Researcher: The target is immunity protein 10 of a polymorphic toxin system from Saccharothrix.

Target sequence: MVEVTARYFRFVEDEDDEVLEAGFAETEDGTGFVLLIQRSLYEPEEQEVRLGMDTYCLVSGGQSIYGGLRRAIRLDQGLDLTLSSEAAELLELPVDLQVRLDGQVAAAAEVLDALPRIVMWGREEERPELLGFDDGRSQDRPT

Starting nanobody, numbered sequentially along the chain: DVQLQASGGGSVQAGGSLRLSCVASQNISIFPILGWYRQVPGSQRERVALIRHGRTSYAGSVEGRFTISRDNAKNSIYLQMNNLKPEDSAVYYCRARYFPEYWGQGTQVTVSS

Folding the sequences together gives this model.
Amino acid sequence: MVEVTARYFRFVEDEDDEVLEAGFAETEDGTGFVLLIQRSLYEPEEQEVRLGMDTYCLVSGGQSIYGGLRRAIRLDQGLDLTLSSEAAELLELPVDLQVRLDGQVAAAAEVLDALPRIVMWGREEERPELLGFDDGRSQDRPT
Amino acid sequence: DVQLQASGGGSVQAGGSLRLSCVASQNISIFPILGWYRQVPGSQRERVALIRHGRTSYAGSVEGRFTISRDNAKNSIYLQMNNLKPEDSAVYYCRARYFPEYWGQGTQVTVSS
């Protein structure tokens, strides 16, 4: 199990770029660990579907892949992710990634609360198993 | 921190061409979203062209006339603008987005009839 630390969190609904985004970063300026998880704000058009863009997108280290999240487990001060082998290889991340949440509790909660809205969109075969996202408040949950 | 420097604007007659450049102070290969936007005084900023996850898209008003591209080796984003019209007159801004986002300072394009 490989652990990374996220200290900065941002949920964005960006009308100009037409994306919904959950972002996790080690540093405010994006050096070190970064993971962005994005989906389209609007129904994809036929061209986008043919290109496989009818699911969320994982972004890390200058690479991106549509789909590839298998499981996400929300913990009190953590987020455990399981990636497909293809996503892990492309993004240069471990298949089983532990994200330590070491930042502003309210900002982390906002991003985690939004995560199901992003990853449970689009093609069903890419939708991950989600654990611990029922009420969205990590500090209120037994761990 | 990333700085974006936009250039290549100027005055041109309708039907003419311009090429805008935006040079980043750091490696742009990490940015999944790169774009050009424009704004006329008194109006809201308008998206012109994007590269998003390796795909390009354009506002309907410029499709077929404008081309966005990137050159990672030169840390640069370009906008080739052909068959320019007076309504294309605006300040053009480049943008790069990863976790943080960065904007260029703008470059003025003026198209006379």

Modeller: All structures and outcomes here are a model's predictions, plausible but untested by experiment.

Researcher: The first step is H53N, in the binder's CDR2. How does it fare?

Modeller: It scores above the start and becomes the running best. His53 hydrogen-bonds to target Gln38 and rests against Cys57 and Tyr66. Asn53 keeps the bond and the Cys57 contact, while trading Tyr66 for Ser64. A compact amide may fit this partly polar patch more easily than a ring.

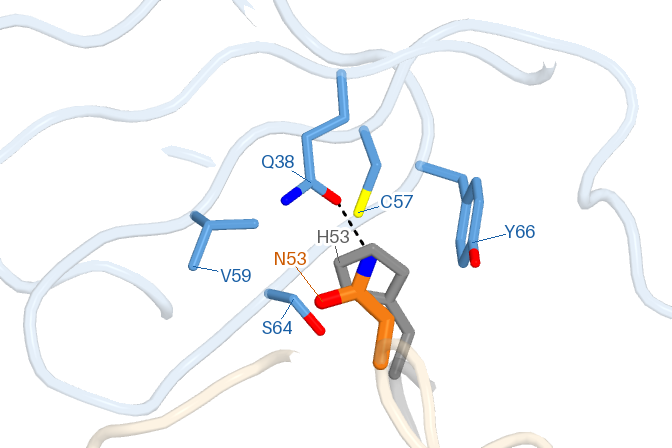
H53N near target Gln38, Cys57, Ser64 and Tyr66, with the old side chain gray, the new one orange and target residues blue. The close-ups each come from a single predicted structure, whose polar contacts are dashed; the text goes by what most predictions agree on, which may be fewer bonds.

Researcher: What about F99P, in CDR3?

Modeller: That swap is computed to be strongly unfavorable. Phe99 lies across target Tyr8, Phe9, Arg10, Gly23, Phe24 and Ala25, and its backbone hydrogen-bonds to Arg10. The proline version cannot be placed reliably, so its contacts are unknown. Losing both the aromatic ring and the backbone NH could be responsible.

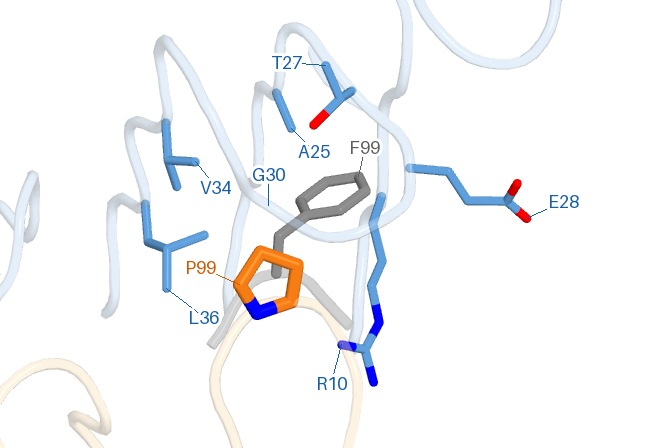
F99P with target Arg10, Ala25, Val34 and Leu36.

Researcher: And F99I at the same position?

Modeller: It scores far below the running best. Ile99 retains the backbone bond to target Arg10 and touches Gly23, Ala25 and Leu36, but no longer reaches Tyr8 or Phe9. Binder Tyr98 also loses its bond to the target's Gly61 backbone. Isoleucine branches right beside the main chain, which may distort the loop.

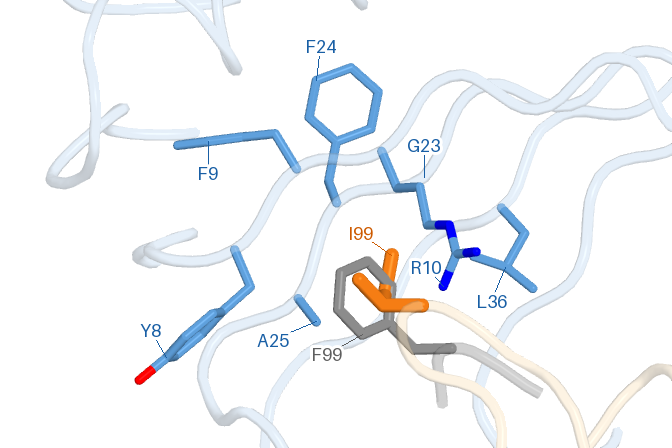
F99I among target Tyr8, Phe9, Arg10, Gly23, Ala25 and Leu36.

Researcher: What does R95L do, also in CDR3?

Modeller: The design falls far below the running best. Arg95 forms salt bridges with target Asp14 and Asp17, whereas leucine finds no lasting partner. Binder Arg97 loses its bridge to Asp14 too. This acidic stretch seems to need a positive charge opposite it.

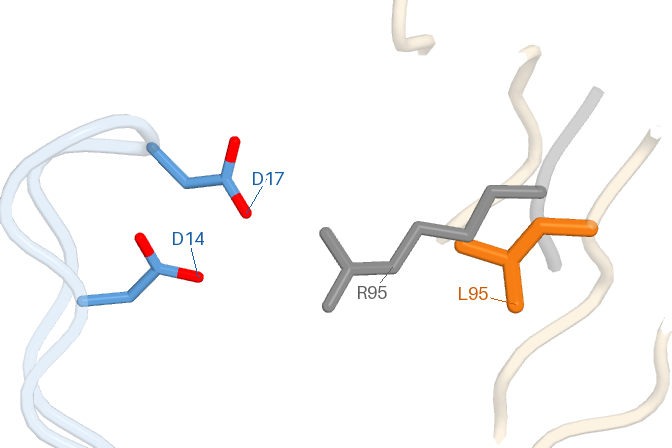
R95L with target Asp14 and Asp17.

Researcher: How does P32N/L34V, in CDR1, turn out?

Modeller: The pair is computed to be favorable and joins H53N in the running best. Asn32 keeps proline's contact with target Val59 and adds a hydrogen bond to Gln38. Binder position 34 has no steady target contact as either leucine or valine. Nearby, binder Ile30 and Ile33 gain contacts with target Gly61 and Asp17, respectively. The new bond is a plausible contributor, but the swaps arrive together and neither can take the credit.

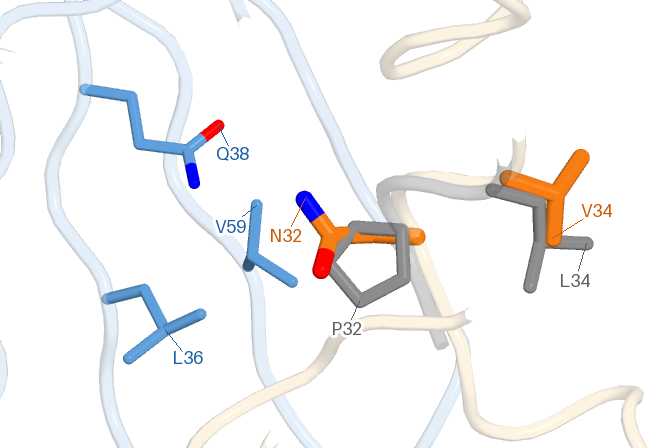
P32N/L34V with target Leu36, Gln38 and Val59.

Researcher: What happens with N32Y?

Modeller: It scores far below the running best. Tyr32 still touches target Val59 and Gln38 and reaches Leu36, but its hydrogen bond moves from Gln38 to Glu21. Binder Tyr37 and Asn53 stop resting against target Asp16 and Cys57, respectively. The bulky ring may nudge the binder out of position.

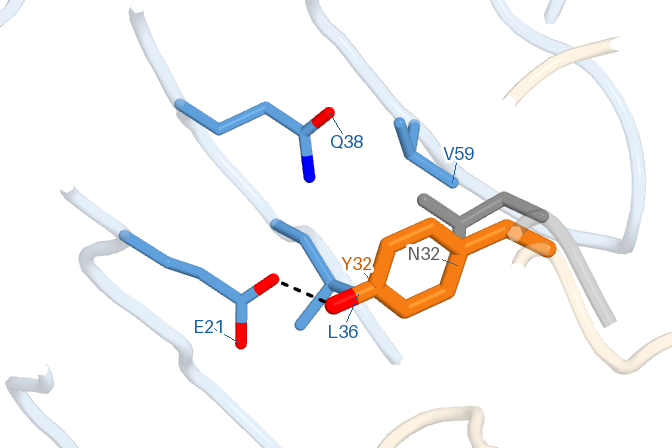
N32Y beside target Glu21, Leu36, Gln38 and Val59.

Researcher: Back in CDR3, how does F99L compare?

Modeller: It comes out about level with the running best, so Phe99 stays. Leu99 holds the backbone bond to target Arg10 but leaves the ring's broad footprint, including Tyr8, Val34 and Leu36, for Glu28 and Gly30. Aromatic character thus appears optional. Leucine branches farther from the backbone than isoleucine, which might explain their different outcomes, though the surrounding designs also differ.

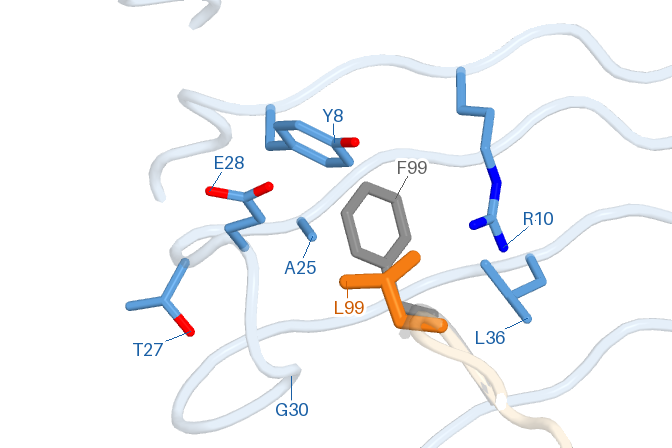
F99L with target Tyr8, Arg10, Glu28, Gly30 and Leu36.

Researcher: What is the effect of R52H, in CDR2?

Modeller: The swap is computed to be roughly neutral and is not kept. Arg52 bonds to the backbone of target Asp17 and leans on Val19; His52 bonds to Gln38 instead. Binder Asn53 meanwhile turns its side chain from Gln38 to bond with target Ser64 and Tyr66. These alternative polar networks seem about equally acceptable.

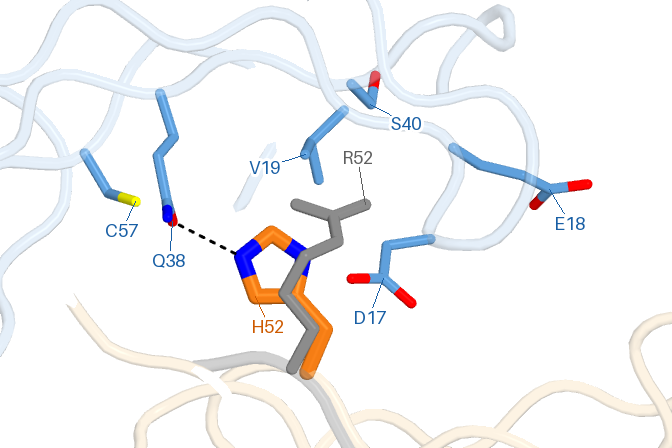
R52H near target Asp17, Val19 and Gln38.

Researcher: What about S29N/Y98P, spanning CDR1 and CDR3?

Modeller: Together they score far below the running best. Binder residue 29 only grazes target Gly62 in either form. Tyr98 covers target Val34, Leu36 and Val59, bonds through its own backbone to Arg10, and bonds to the Gly61 backbone. Pro98 keeps just the Leu36 contact. Those losses make proline the likelier cause, although this step does not separate the swaps.

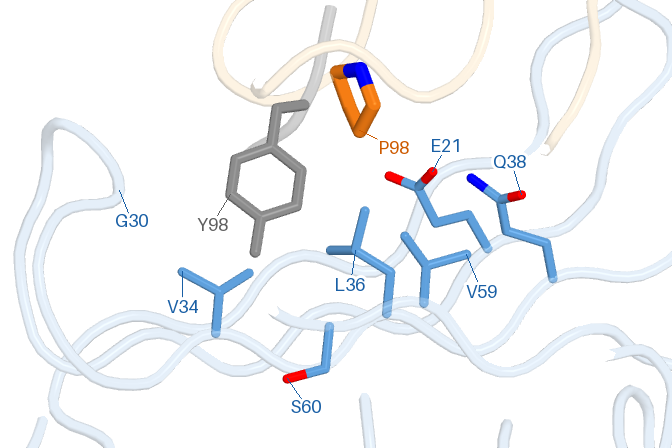
Y98P with target Val34, Leu36 and Val59.

Researcher: And P100L, farther along CDR3?

Modeller: There is little computed change, and Pro100 remains. Either side chain sits against target Asp29, while neighboring binder Phe99 exchanges target Gly23 for Gly30. Proline's rigidity seems dispensable here, and a larger hydrocarbon probably has little to offer an aspartate.

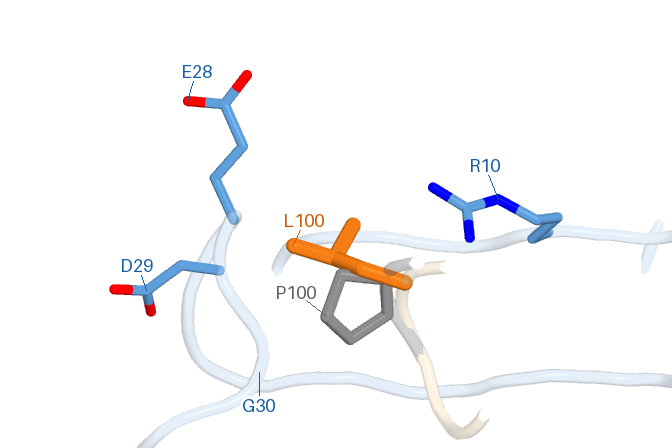
P100L beside target Arg10, Glu28, Asp29 and Gly30.

Researcher: How does N32Q do in CDR1?

Modeller: It is computed to be unfavorable. Like asparagine, Gln32 bonds to target Gln38 and touches Val59, so its own contacts do not explain the drop. Elsewhere, binder Arg47 loses its salt bridge to target Glu18, and binder Tyr37 and Asn53 lose their packing against target Asp16 and Cys57. Accommodating the longer amide may shift the interface.

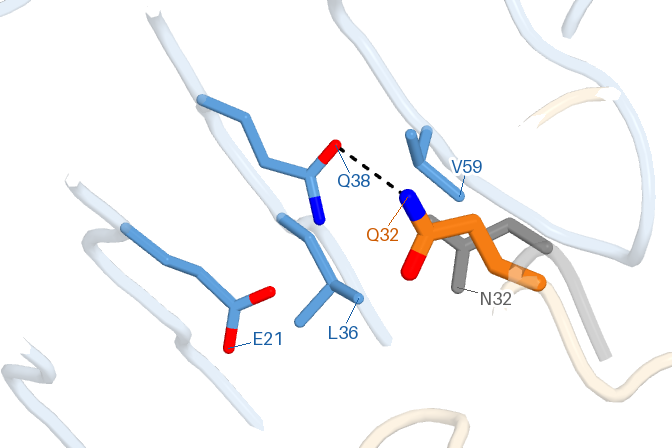
N32Q with target Glu21, Leu36, Gln38 and Val59.

Researcher: What comes of N53K, in CDR2?

Modeller: Lysine scores far below the running best. In this design Asn53 bonds to target Gln38 and Tyr66 and nestles against Cys57 and Ser64. Lys53 engages only Ser64, and binder Phe99 loses its backbone bond to target Arg10. Despite the target's many acidic residues, this patch appears to prefer a short, neutral side chain.

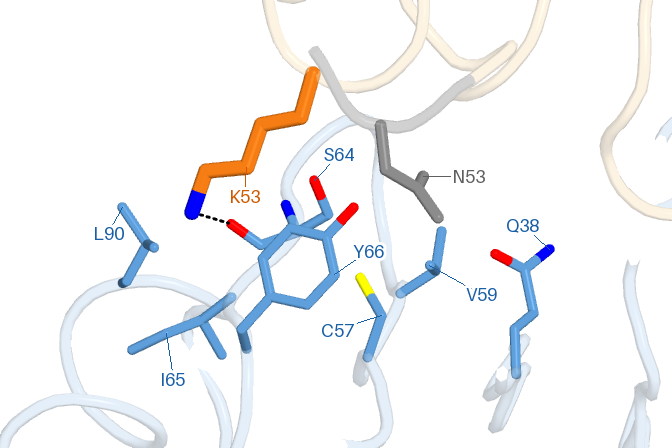
N53K among target Gln38, Cys57, Ser64 and Tyr66.

Researcher: What about R52L/F99L, in CDR2 and CDR3?

Modeller: The combination is computed to be strongly unfavorable. Leu52 still touches target Val19 but cannot make arginine's bond to the Asp17 backbone. Leu99 keeps its backbone bond to target Arg10 and otherwise meets only Ala25. Since F99L alone is about neutral, the penalty probably comes from R52L or from weakening both sites at once.

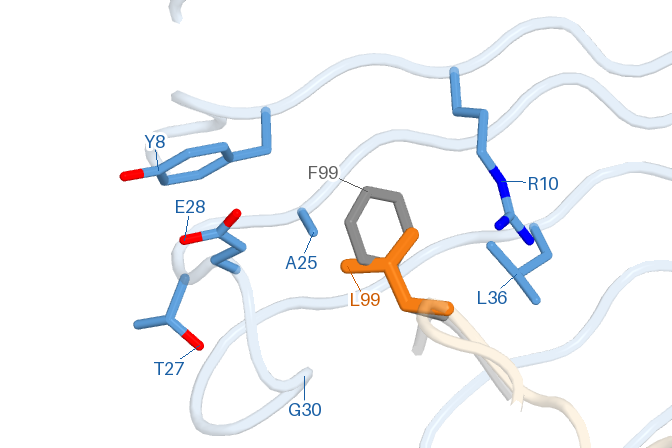
F99L with target Tyr8, Arg10, Ala25 and Leu36.

Researcher: How does R55H, in CDR2, compare?

Modeller: It scores above the running best and is carried forward. Arg55 lies against target Met53 and Glu48, forming a salt bridge with the latter. His55 gives up the bridge but touches Gln47 and Leu51 as well as Glu48 and Met53. Binder Asn53 also redirects its side-chain bonding from target Gln38 to Ser64 and Tyr66. Fitting a ring against this helix may be worth more than the charge pair.

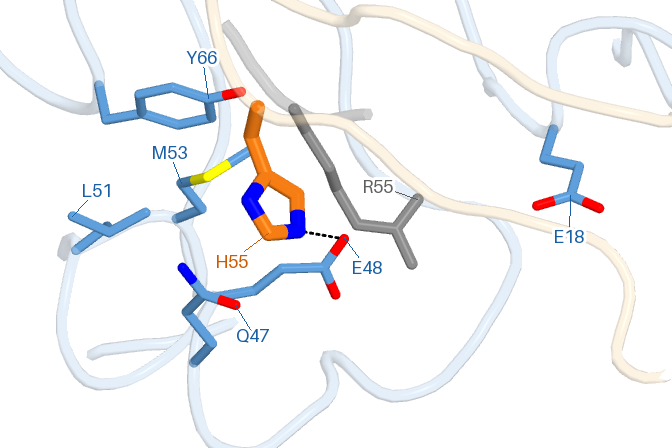
R55H beside target Gln47, Glu48, Leu51 and Met53.

Researcher: What does R52I/R95E do across CDR2 and CDR3?

Modeller: This pair scores below the running best. Arg52, which now bonds to the backbone of target Glu18, becomes an isoleucine that merely brushes Asp17, Val19 and Tyr66. Glu95 forfeits the salt bridges to target Asp14 and Asp17 and puts a negative charge near Asp17. Repulsion and the lost bonds could all contribute, and the swaps' shares cannot be separated.

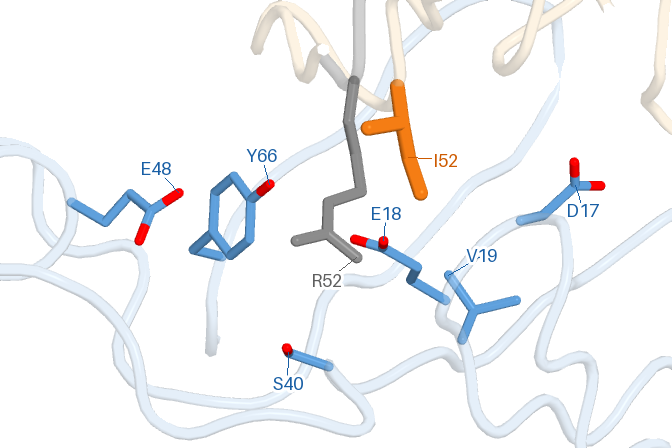
R52I with target Asp17, Glu18, Val19 and Tyr66.

Researcher: And F99W, in CDR3?

Modeller: It scores about even with the running best, and Phe99 is retained. Trp99 covers the same target residues and extends to Phe9. It rests on target Gly30, losing the backbone bond there, and bonds to the Glu28 backbone. The site evidently has room for a larger ring, with no clear predicted benefit.

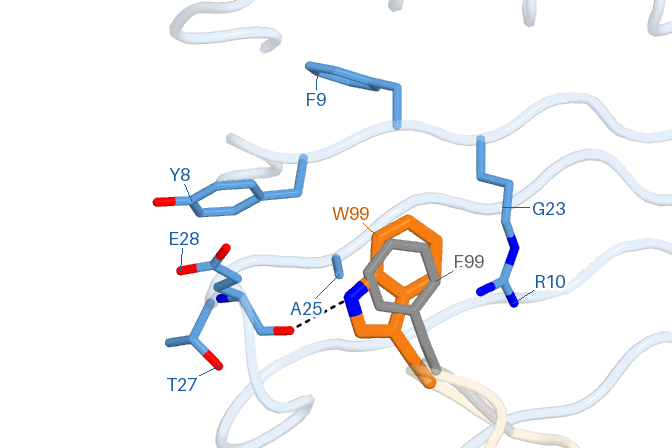
F99W among target Tyr8, Phe9, Arg10, Ala25 and Glu28.

Researcher: Which design is best overall?

Modeller: The one carrying P32N/L34V/H53N/R55H. It scores far above the start, and its interface is predicted with confidence.

Final sequence: DVQLQASGGGSVQAGGSLRLSCVASQNISIFNIVGWYRQVPGSQRERVALIRNGHTSYAGSVEGRFTISRDNAKNSIYLQMNNLKPEDSAVYYCRARYFPEYWGQGTQVTVSS

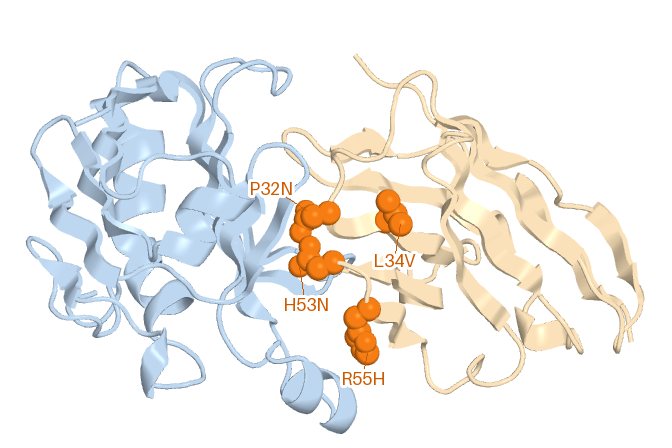
The whole final complex, with the target pale blue, the binder pale orange and side chains that differ from the start as orange spheres.

Researcher: What does this target want from a binder?

Modeller: The predictions favor positive charge facing its acidic stretch. Binder Arg95 and Arg97 pair with target Asp14 and Asp17, while framework Arg45 and Arg47 meet target Asp16 and Glu18. They also favor hydrophobic cover from CDR3, with Tyr98 over target Val34 and Val59, residue 99 over the strands around target Tyr8 and Ala25, and a backbone free to hydrogen-bond. Phenylalanine, leucine and tryptophan all serve at 99.

Around target Gln38, Ser64 and Tyr66, the preference is for short, neutral amides at binder positions 32 and 53. Position 52 appears to want a hydrogen-bonding side chain such as arginine or histidine, and histidine at 55 suits the target helix bearing Glu48 and Leu51.

The predictions argue against longer side chains at binder position 32, lysine at 53, removing the positive charge at 95, and proline or isoleucine at 99. Proline at 98 and aliphatic residues at 52 also look risky, though that evidence comes only from paired swaps.